Editing a nanobody against a DNA polymerase V subunit

The target is the autoproteolytic subunit of translesion error-prone DNA polymerase V from Pontibacter.

Target sequence: MILETVMRNINGTVFGKAYFPDMQDATEFALFGDKVACGFPSPAADYIEETINLNRHLIRNPSSTYFIKASGESMQEASIRDTDLLIVDKSIKVKNGYPIVCWLNGGFTIKTYRKEKDKVYLEPANPSYQKIELTEGMDFTFWGVVSYSIHNCLPSLP

Starting nanobody (numbered sequentially, not by an antibody scheme): QVQLVESGGGSVQAGGSLRLSCAASGYTSILLAMGWFRQAPGKEREGVAALDTVNGRTYYADSVKGRFTVSLDNAKNTVYLQMNSLKPEDTALYYCAAALEGPDDELDPEEYDYWGQGTQVTVSA

Predicted starting complex, target first:
């Protein structure tokens, strides 16, 4: 079951719908057991050594996890691109350099978390955008760590 | 900046209860964990109980599980430690601490950035 939550950015534009995981699906898919690299492959029997359930692989803590669509270019160099499906987990311990979803001064945004001694900054992963030092008076709320970005590699045509 | 002020310490007989408070002031919305630590004379500071401020999950040292409860009042930016069934070995100076990164071990004092001055708890036999 997918639940929708509407999140708004600073300019009143809907940031995106938030979806929650449905962990009842136990479907497993074949996963190649080796990193196929340069050189001669092993005999065919060695190619599939395990299976994968995507929910269990991608979602560590379902009750703290939600999904959103990325919007914009500010996180491009962190491999988060416009329209990517993001897996966000509020139970992941925030560390320096982690991409986070946060509320900042009236809007939701995605930034890189930076701690320098006793100061915290929110950095874009795009040189066209400026980092922000978090100071008293800013309305900041942490909304989770982005653990995965799922990018559709197929181009869309009109 | 963040400041932490503990209160609620005192003397009590074994089996008694105390409730410690830690009032946080300043830019508290950036705090990702808060916890209680204690140090008895001649011993190293040790983790007692801690709380993840984002998801509310709590963590306890084995020596206090079932006796101590940590909680957070967001409206007052105050963390509490309810201490029940106190024992003489609980005697220590109790510190409140807060972290700017999510600790890998919430009971490790080296992962905490801000510290209070401490409040004394004394448990007599």
């Amino acid at each position: 079951m997918i639940l929708e939550t509407v999140m708004r950015n600073i300019n009143g534009t809907v940031f995106g719908k938030a979806y929650f995981p449905d962990m009842q699906d136990a479907t497993e898919f074949a996963l190649f057991g080796d990193k196929v690299a340069c050189g001669f492959p092993s005999p065919a029997a060695d190619y599939i050594e395990e299976t994968i359930n995507l929910n269990r692989h991608l979602i560590r803590n379902p009750s703290s996890t939600y999904f959103i669509k990325a919007s914009g270019e500010s996180m491009q160099e962190a491999s988060i691109r416009d329209t990517d499906l993001l897996i966000v987990d509020k139970s992941i311990k925030v560390k320096n350099g982690y991409p986070i979803v946060c509320w900042l001064n009236g809007g939701f945004t995605i930034k890189t978390y930076r701690k320098e001694k006793d100061k915290v900054y929110l950095e874009p992963a795009n040189p066209s955008y400026q980092k922000i030092e978090l100071t008293e008076g800013m309305d900041f709320t942490f909304w989770g760590v982005v653990s995965y970005s799922i990018h559709n590699c197929l181009p869309s045509l009109p | 900046q963040v400041q932490l002020v503990e209160s609620g310490g005192g003397s009590v007989q074994a089996g008694g209860s105390l409730r410690l408070s830690c009032a946080a002031s300043g830019y508290t919305s950036i705090l990702l964990a808060m916890g209680w630590f204690r140090q008895a004379p001649g011993k190293e500071r040790e983790g007692v109980a801690a709380l993840d401020t984002v998801n509310g999950r709590t963590y306890y040292a084995d020596s206090v599980k079932g006796r101590f409860t940590v909680s957070l009042d967001n409206a007052k930016n105050t963390v509490y430690l309810q201490m029940n069934s106190l024992k003489p070995e609980d005697t220590a100076l109790y510190y409140c601490a807060a972290a700017l990164e999510g600790p890998d071990d919430e009971l490790d004092p080296e992962e905490y950035d801000y510290w209070g001055q401490g409040t004394q708890v004394t448990v007599s036999a």

Every structure and every effect on binding described here is a computational prediction, not a measurement.

1. The binder's G26, in CDR1, only grazes the target's E136. What does G26V do? Computed binding stays about level, so the starting nanobody remains the working design. Valine rests against E136, and contacts elsewhere come and go: the binder's D52 gains a salt bridge to target K93, while its Y27 loses contact with target L134. The gains and losses may cancel.

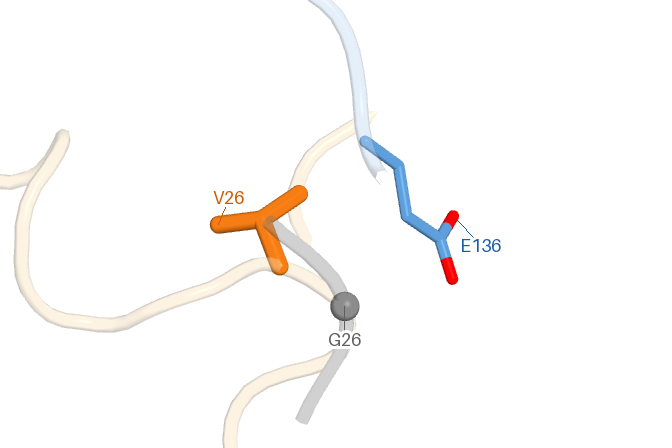
G26V beside target E136, with the old residue in gray, the new one in orange and the target in blue. Only one of the repeated predictions is pictured each time, with dashes for its possible hydrogen bonds; the text counts only contacts that most of the models share.

2. What follows from I30Q, at a CDR1 isoleucine that lies against the target's L134? Predicted affinity decreases sharply, and I30 stays. The variant cannot be placed reliably on the target, so its contacts are unknown. A plausible reason is that a polar amide is poorly suited to a hydrophobic surface, where it would shed water without finding hydrogen-bond partners.

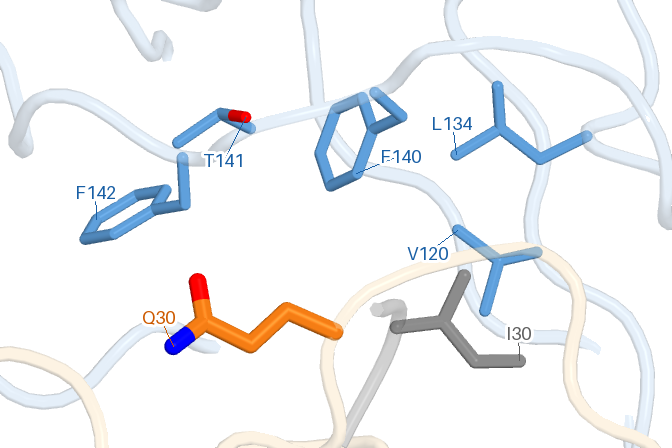
I30Q, laid onto the earlier design's pose, near target V120, L134, F140 and F142.

3. In CDR3, L100 touches the target's K115, D118 and V120, and its backbone hydrogen-bonds to target Y113. How does L100V fare? This variant is predicted to bind more weakly and is set aside. Valine keeps the other contacts but no longer reaches D118. Its shorter reach probably costs more than is gained nearby, where the binder's E101 forms a salt bridge with K115.

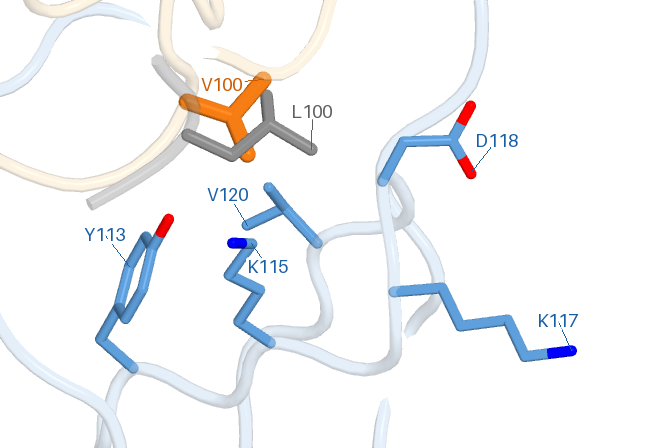
L100V among target Y113, K115, D118 and V120.

4. The binder's E101 lies against target K95, N96 and K115 and hydrogen-bonds to the N96 backbone. What is the effect of E101L? Computed binding goes up, and the edit enters the working design. Leucine keeps both lysines and trades N96 for target Y113, while the binder's E111 loses its salt bridge to K95. Lysine has a long hydrocarbon stem beneath its charge, so these stems and the tyrosine ring likely form a patch that suits a nonpolar side chain.

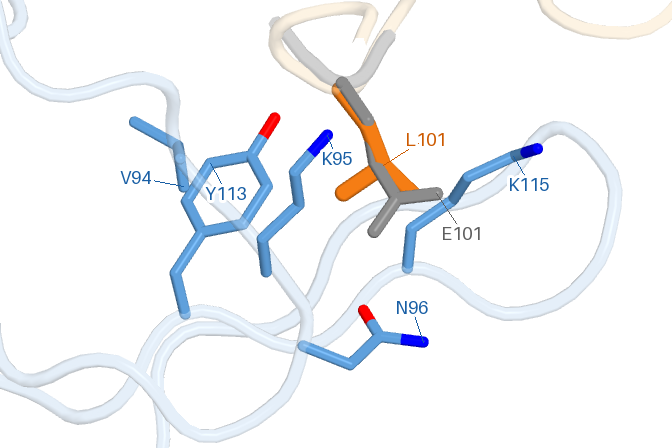
E101L with target K95, N96, Y113 and K115.

5. How does P103M change things, given that this CDR3 proline just brushes the target's K93 and K95? The edit is predicted to be harmful and is dropped. The methionine's backbone hydrogen-bonds to K93, but the binder's neighboring G102 loses its backbone hydrogen bond to K95. Proline's rigid ring may help by holding the loop in shape.

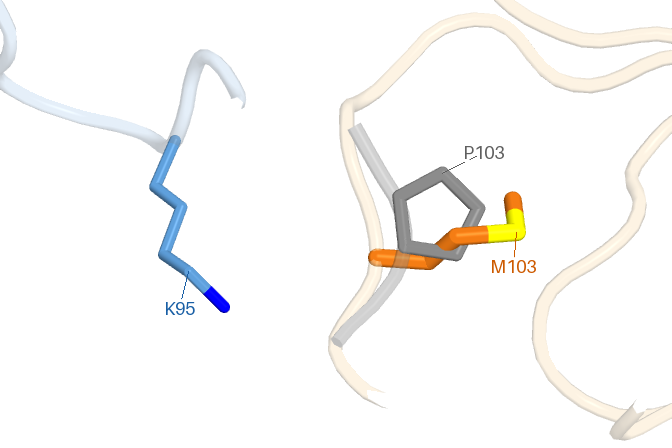
P103M next to target K95.

6. Y27 in CDR1 lies along the target's L134, T135, E136 and M138, hydrogen-bonding to the backbones of T135 and M138. What happens with Y27L? Predicted affinity increases, and L27 is carried forward. Leucine gives up the hydrogen bonds and M138 but keeps the rest. Meanwhile the binder's S29 meets target F140 and its I30 meets target V120, suggesting that the smaller side chain lets CDR1 settle onto the hydrophobic surface.

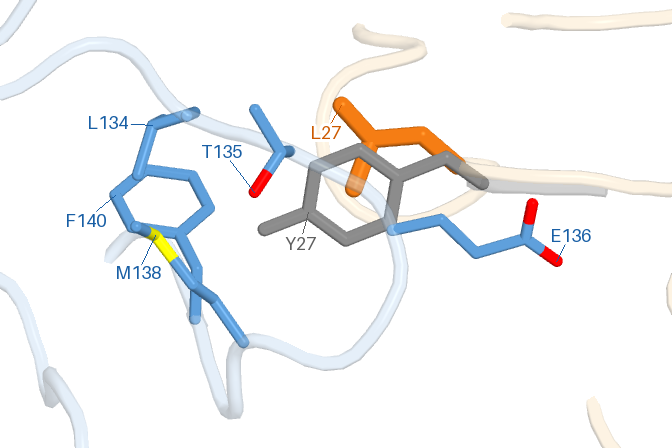
Y27L alongside target L134, T135, E136 and M138.

7. The backbone of the binder's G102 hydrogen-bonds to the target's V94 backbone and to target K95. What does G102Y bring? Computed binding goes down steeply, so the working design keeps glycine. Tyrosine touches target K93, but both hydrogen bonds disappear. Most likely a bulky side chain prevents the close backbone approach that glycine allows.

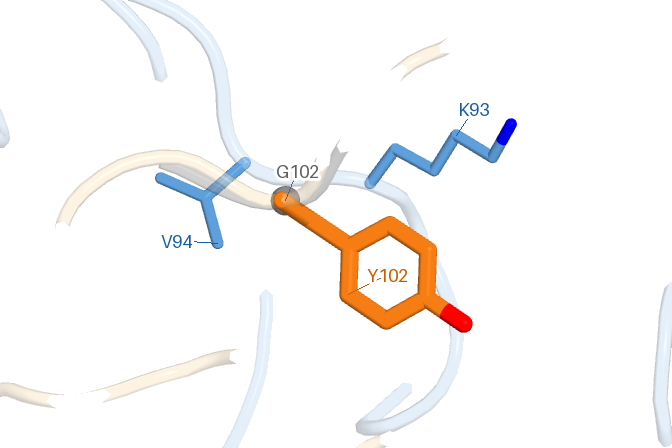
G102Y with target K93 and V94.

8. What about L100I, where the binder's leucine contacts target K115, D118 and V120? The edit is predicted to be harmless but no real gain, and L100 stays. Isoleucine preserves those contacts and the backbone hydrogen bond to target Y113, and adds target K119. Since it branches near the backbone as valine does, size appears to matter more here than branching.

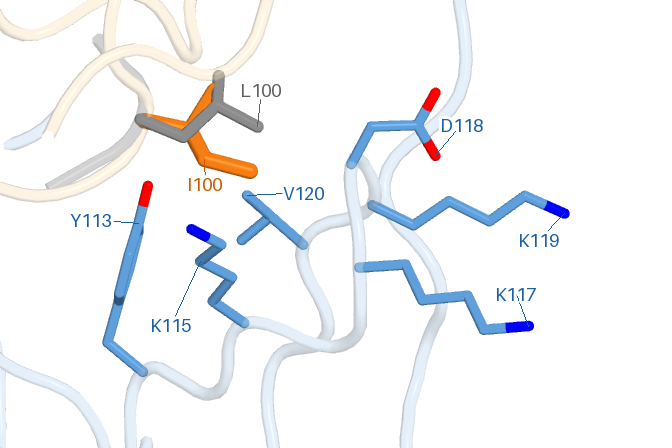
L100I among target Y113, K115, D118, K119 and V120.

9. In the working design, D52 of CDR2 forms a salt bridge with the target's K93. How does D52N compare? The variant is predicted to bind more weakly and is not kept. Asparagine finds no lasting partner on the target. It has nearly the shape of aspartate without the charge, which points to lost attraction to the lysine.

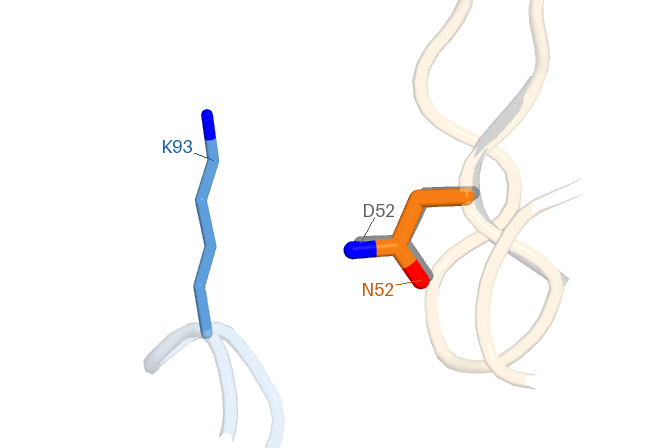
D52N near target K93.

10. Where does G26H lead, starting from the binder glycine's faint contact with target E136? Predicted affinity decreases, and glycine remains. Histidine leans on E136, while the binder's L27 loses target L134. The ring may displace its neighbor, but G26V also cost position 27 that contact without a net penalty, so the contacts do not fully explain the result.

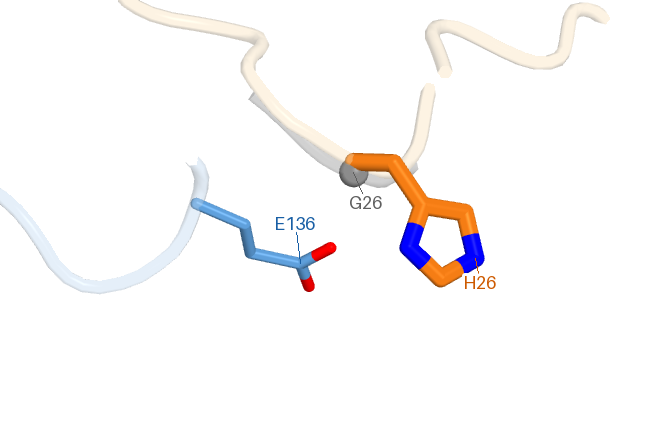
G26H beside target E136.

11. Y114, at the end of CDR3, rests on the target's D118 and hydrogen-bonds to its backbone. What comes of Y114V? Computed binding is essentially unchanged, and the working design retains tyrosine. Valine has no persistent contact with the target, though the binder's L101 picks up target N96. Either the tyrosine contributes little or the new contact makes up for it.

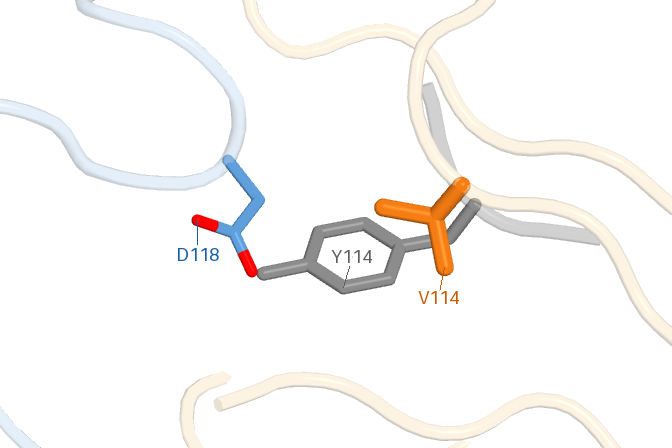
Y114V near target D118.

12. The CDR1 residue L32 sits against the target's V94 and F142. How does L32F turn out? The variant is predicted to bind more tightly and becomes the working design. Phenylalanine holds both contacts and also reaches target Y113, although the binder's V54 loses target K90. The larger, flat ring probably fills the space among these aromatic and aliphatic side chains more completely.

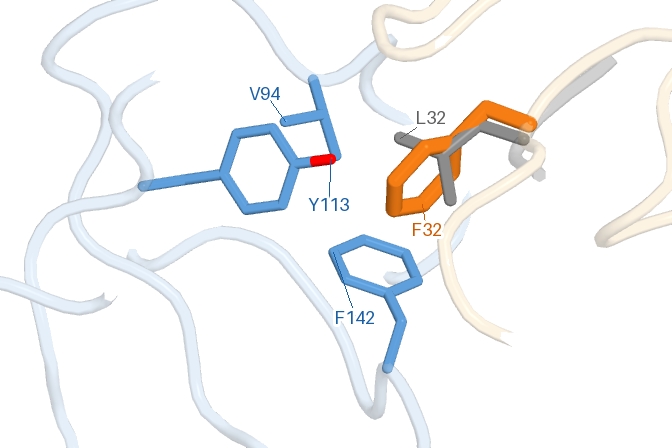
L32F with target V94, Y113 and F142.

13. What does I30V do, now that the binder's I30 touches target V120, L134 and F140? Predicted affinity holds about steady, and I30 is retained. Valine loses L134 but still meets V120 and F140. Set beside the glutamine variant, this suggests that hydrophobic character counts for more here than exact length.

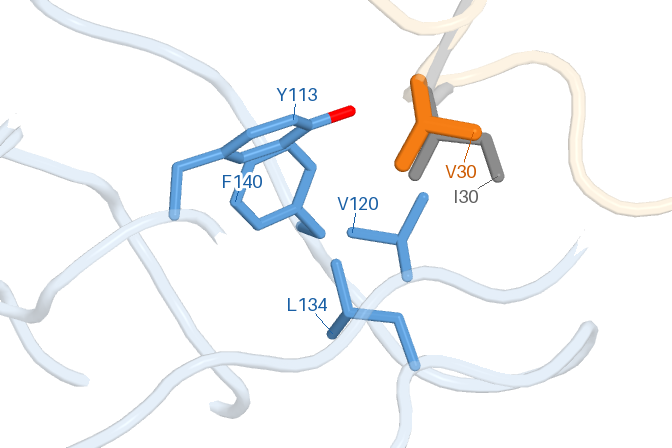
I30V facing target V120, L134 and F140.

14. The small S29 of CDR1 contacts the target's F140. What is the result of S29W? Computed binding goes down, so serine stays. Tryptophan spreads over target L134, T135, M138 and F140, but the binder's L27 loses L134 and its I30 loses target V120 and F140. The big ring seems to win its contacts by crowding out well-placed neighbors.

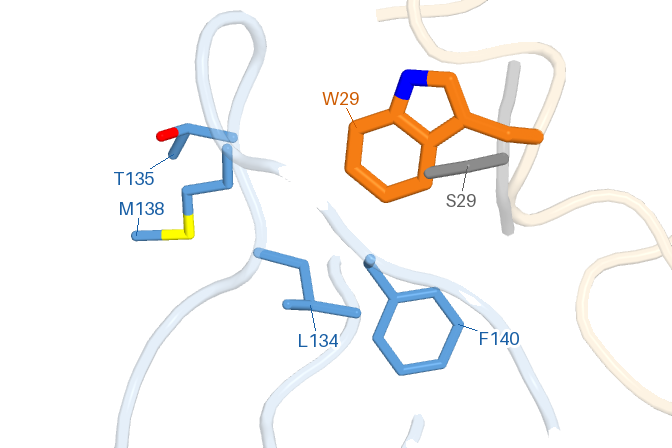
S29W with target L134, T135, M138 and F140.

15. How does I30L play out at the binder isoleucine that meets target V120, L134 and F140? It is predicted to be harmless, with no clear benefit, and the working design is unchanged. Leucine touches the same residues, which supports the idea that this patch accepts several aliphatic shapes.

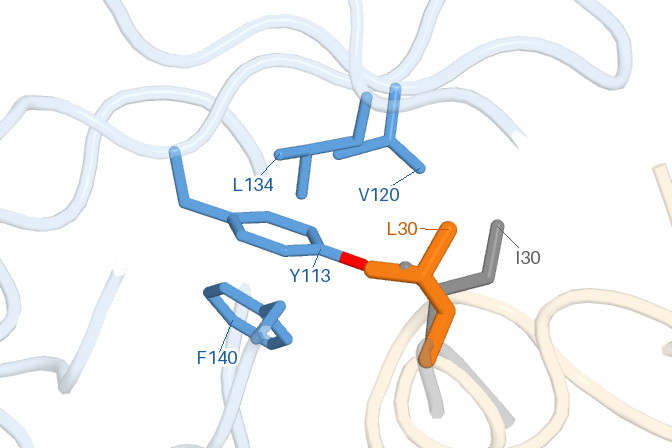
I30L facing target V120, L134 and F140.

16. The binder's L27 runs along target L134, T135 and E136. What happens with L27V? Predicted affinity decreases, and leucine is kept. Valine falls out of regular contact, and CDR1 rearranges: the binder's T28 takes over T135 and E136, its S29 moves from target F140 to V120, and its I30 loses V120. Valine is probably too short to anchor the loop here.

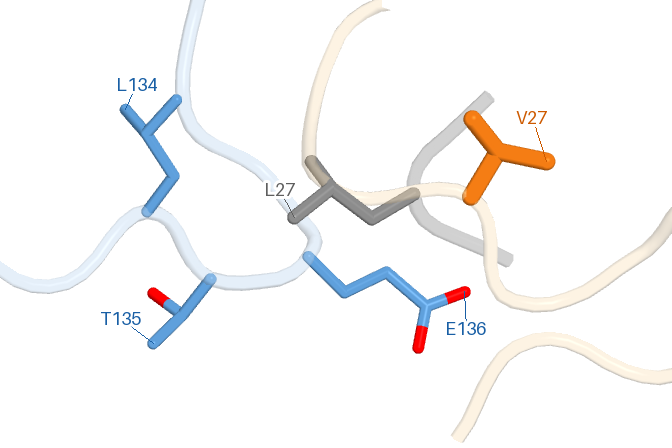
L27V alongside target L134, T135 and E136.

The best design overall is Y27L/L32F/E101L. It is predicted to bind far more tightly than the starting nanobody, with moderate confidence in the modelled interface.

Final sequence: QVQLVESGGGSVQAGGSLRLSCAASGLTSILFAMGWFRQAPGKEREGVAALDTVNGRTYYADSVKGRFTVSLDNAKNTVYLQMNSLKPEDTALYYCAAALLGPDDELDPEEYDYWGQGTQVTVSA

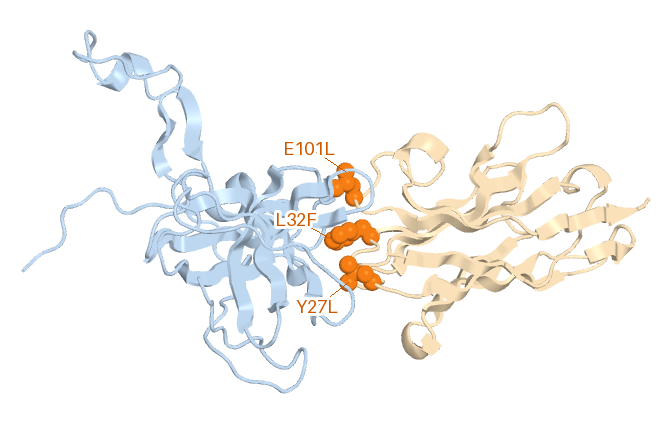
The final complex, with the target in pale blue, the binder in pale orange and the Y27L/L32F/E101L side chains as orange spheres.

Against this target, the predictions favor hydrophobic side chains of well-matched size in CDR1 and CDR3. In CDR1, that means leucine at 27 along the target's L134 to E136, isoleucine, leucine or valine at 30 against target V120 and F140, and phenylalanine at 32 among target V94, Y113 and F142. In CDR3, it means leucine or isoleucine at 100, reaching target K115, D118 and V120, and leucine at 101 against target Y113 and the flanking lysines.

They also favor keeping the binder's G102 and P103, which appear to support backbone hydrogen bonds to the target's K93 to K95 loop, and a negative charge at binder position 52. The binder's D104, E106 and D113 form salt bridges with target K95, K93 and K115, respectively, though no variant tests them. The changes to avoid, by these predictions, are polar glutamine at 30, shortening to valine at 27 or 100, and bulky rings at 26, 29 or 102, where new contacts come with the loss of existing ones.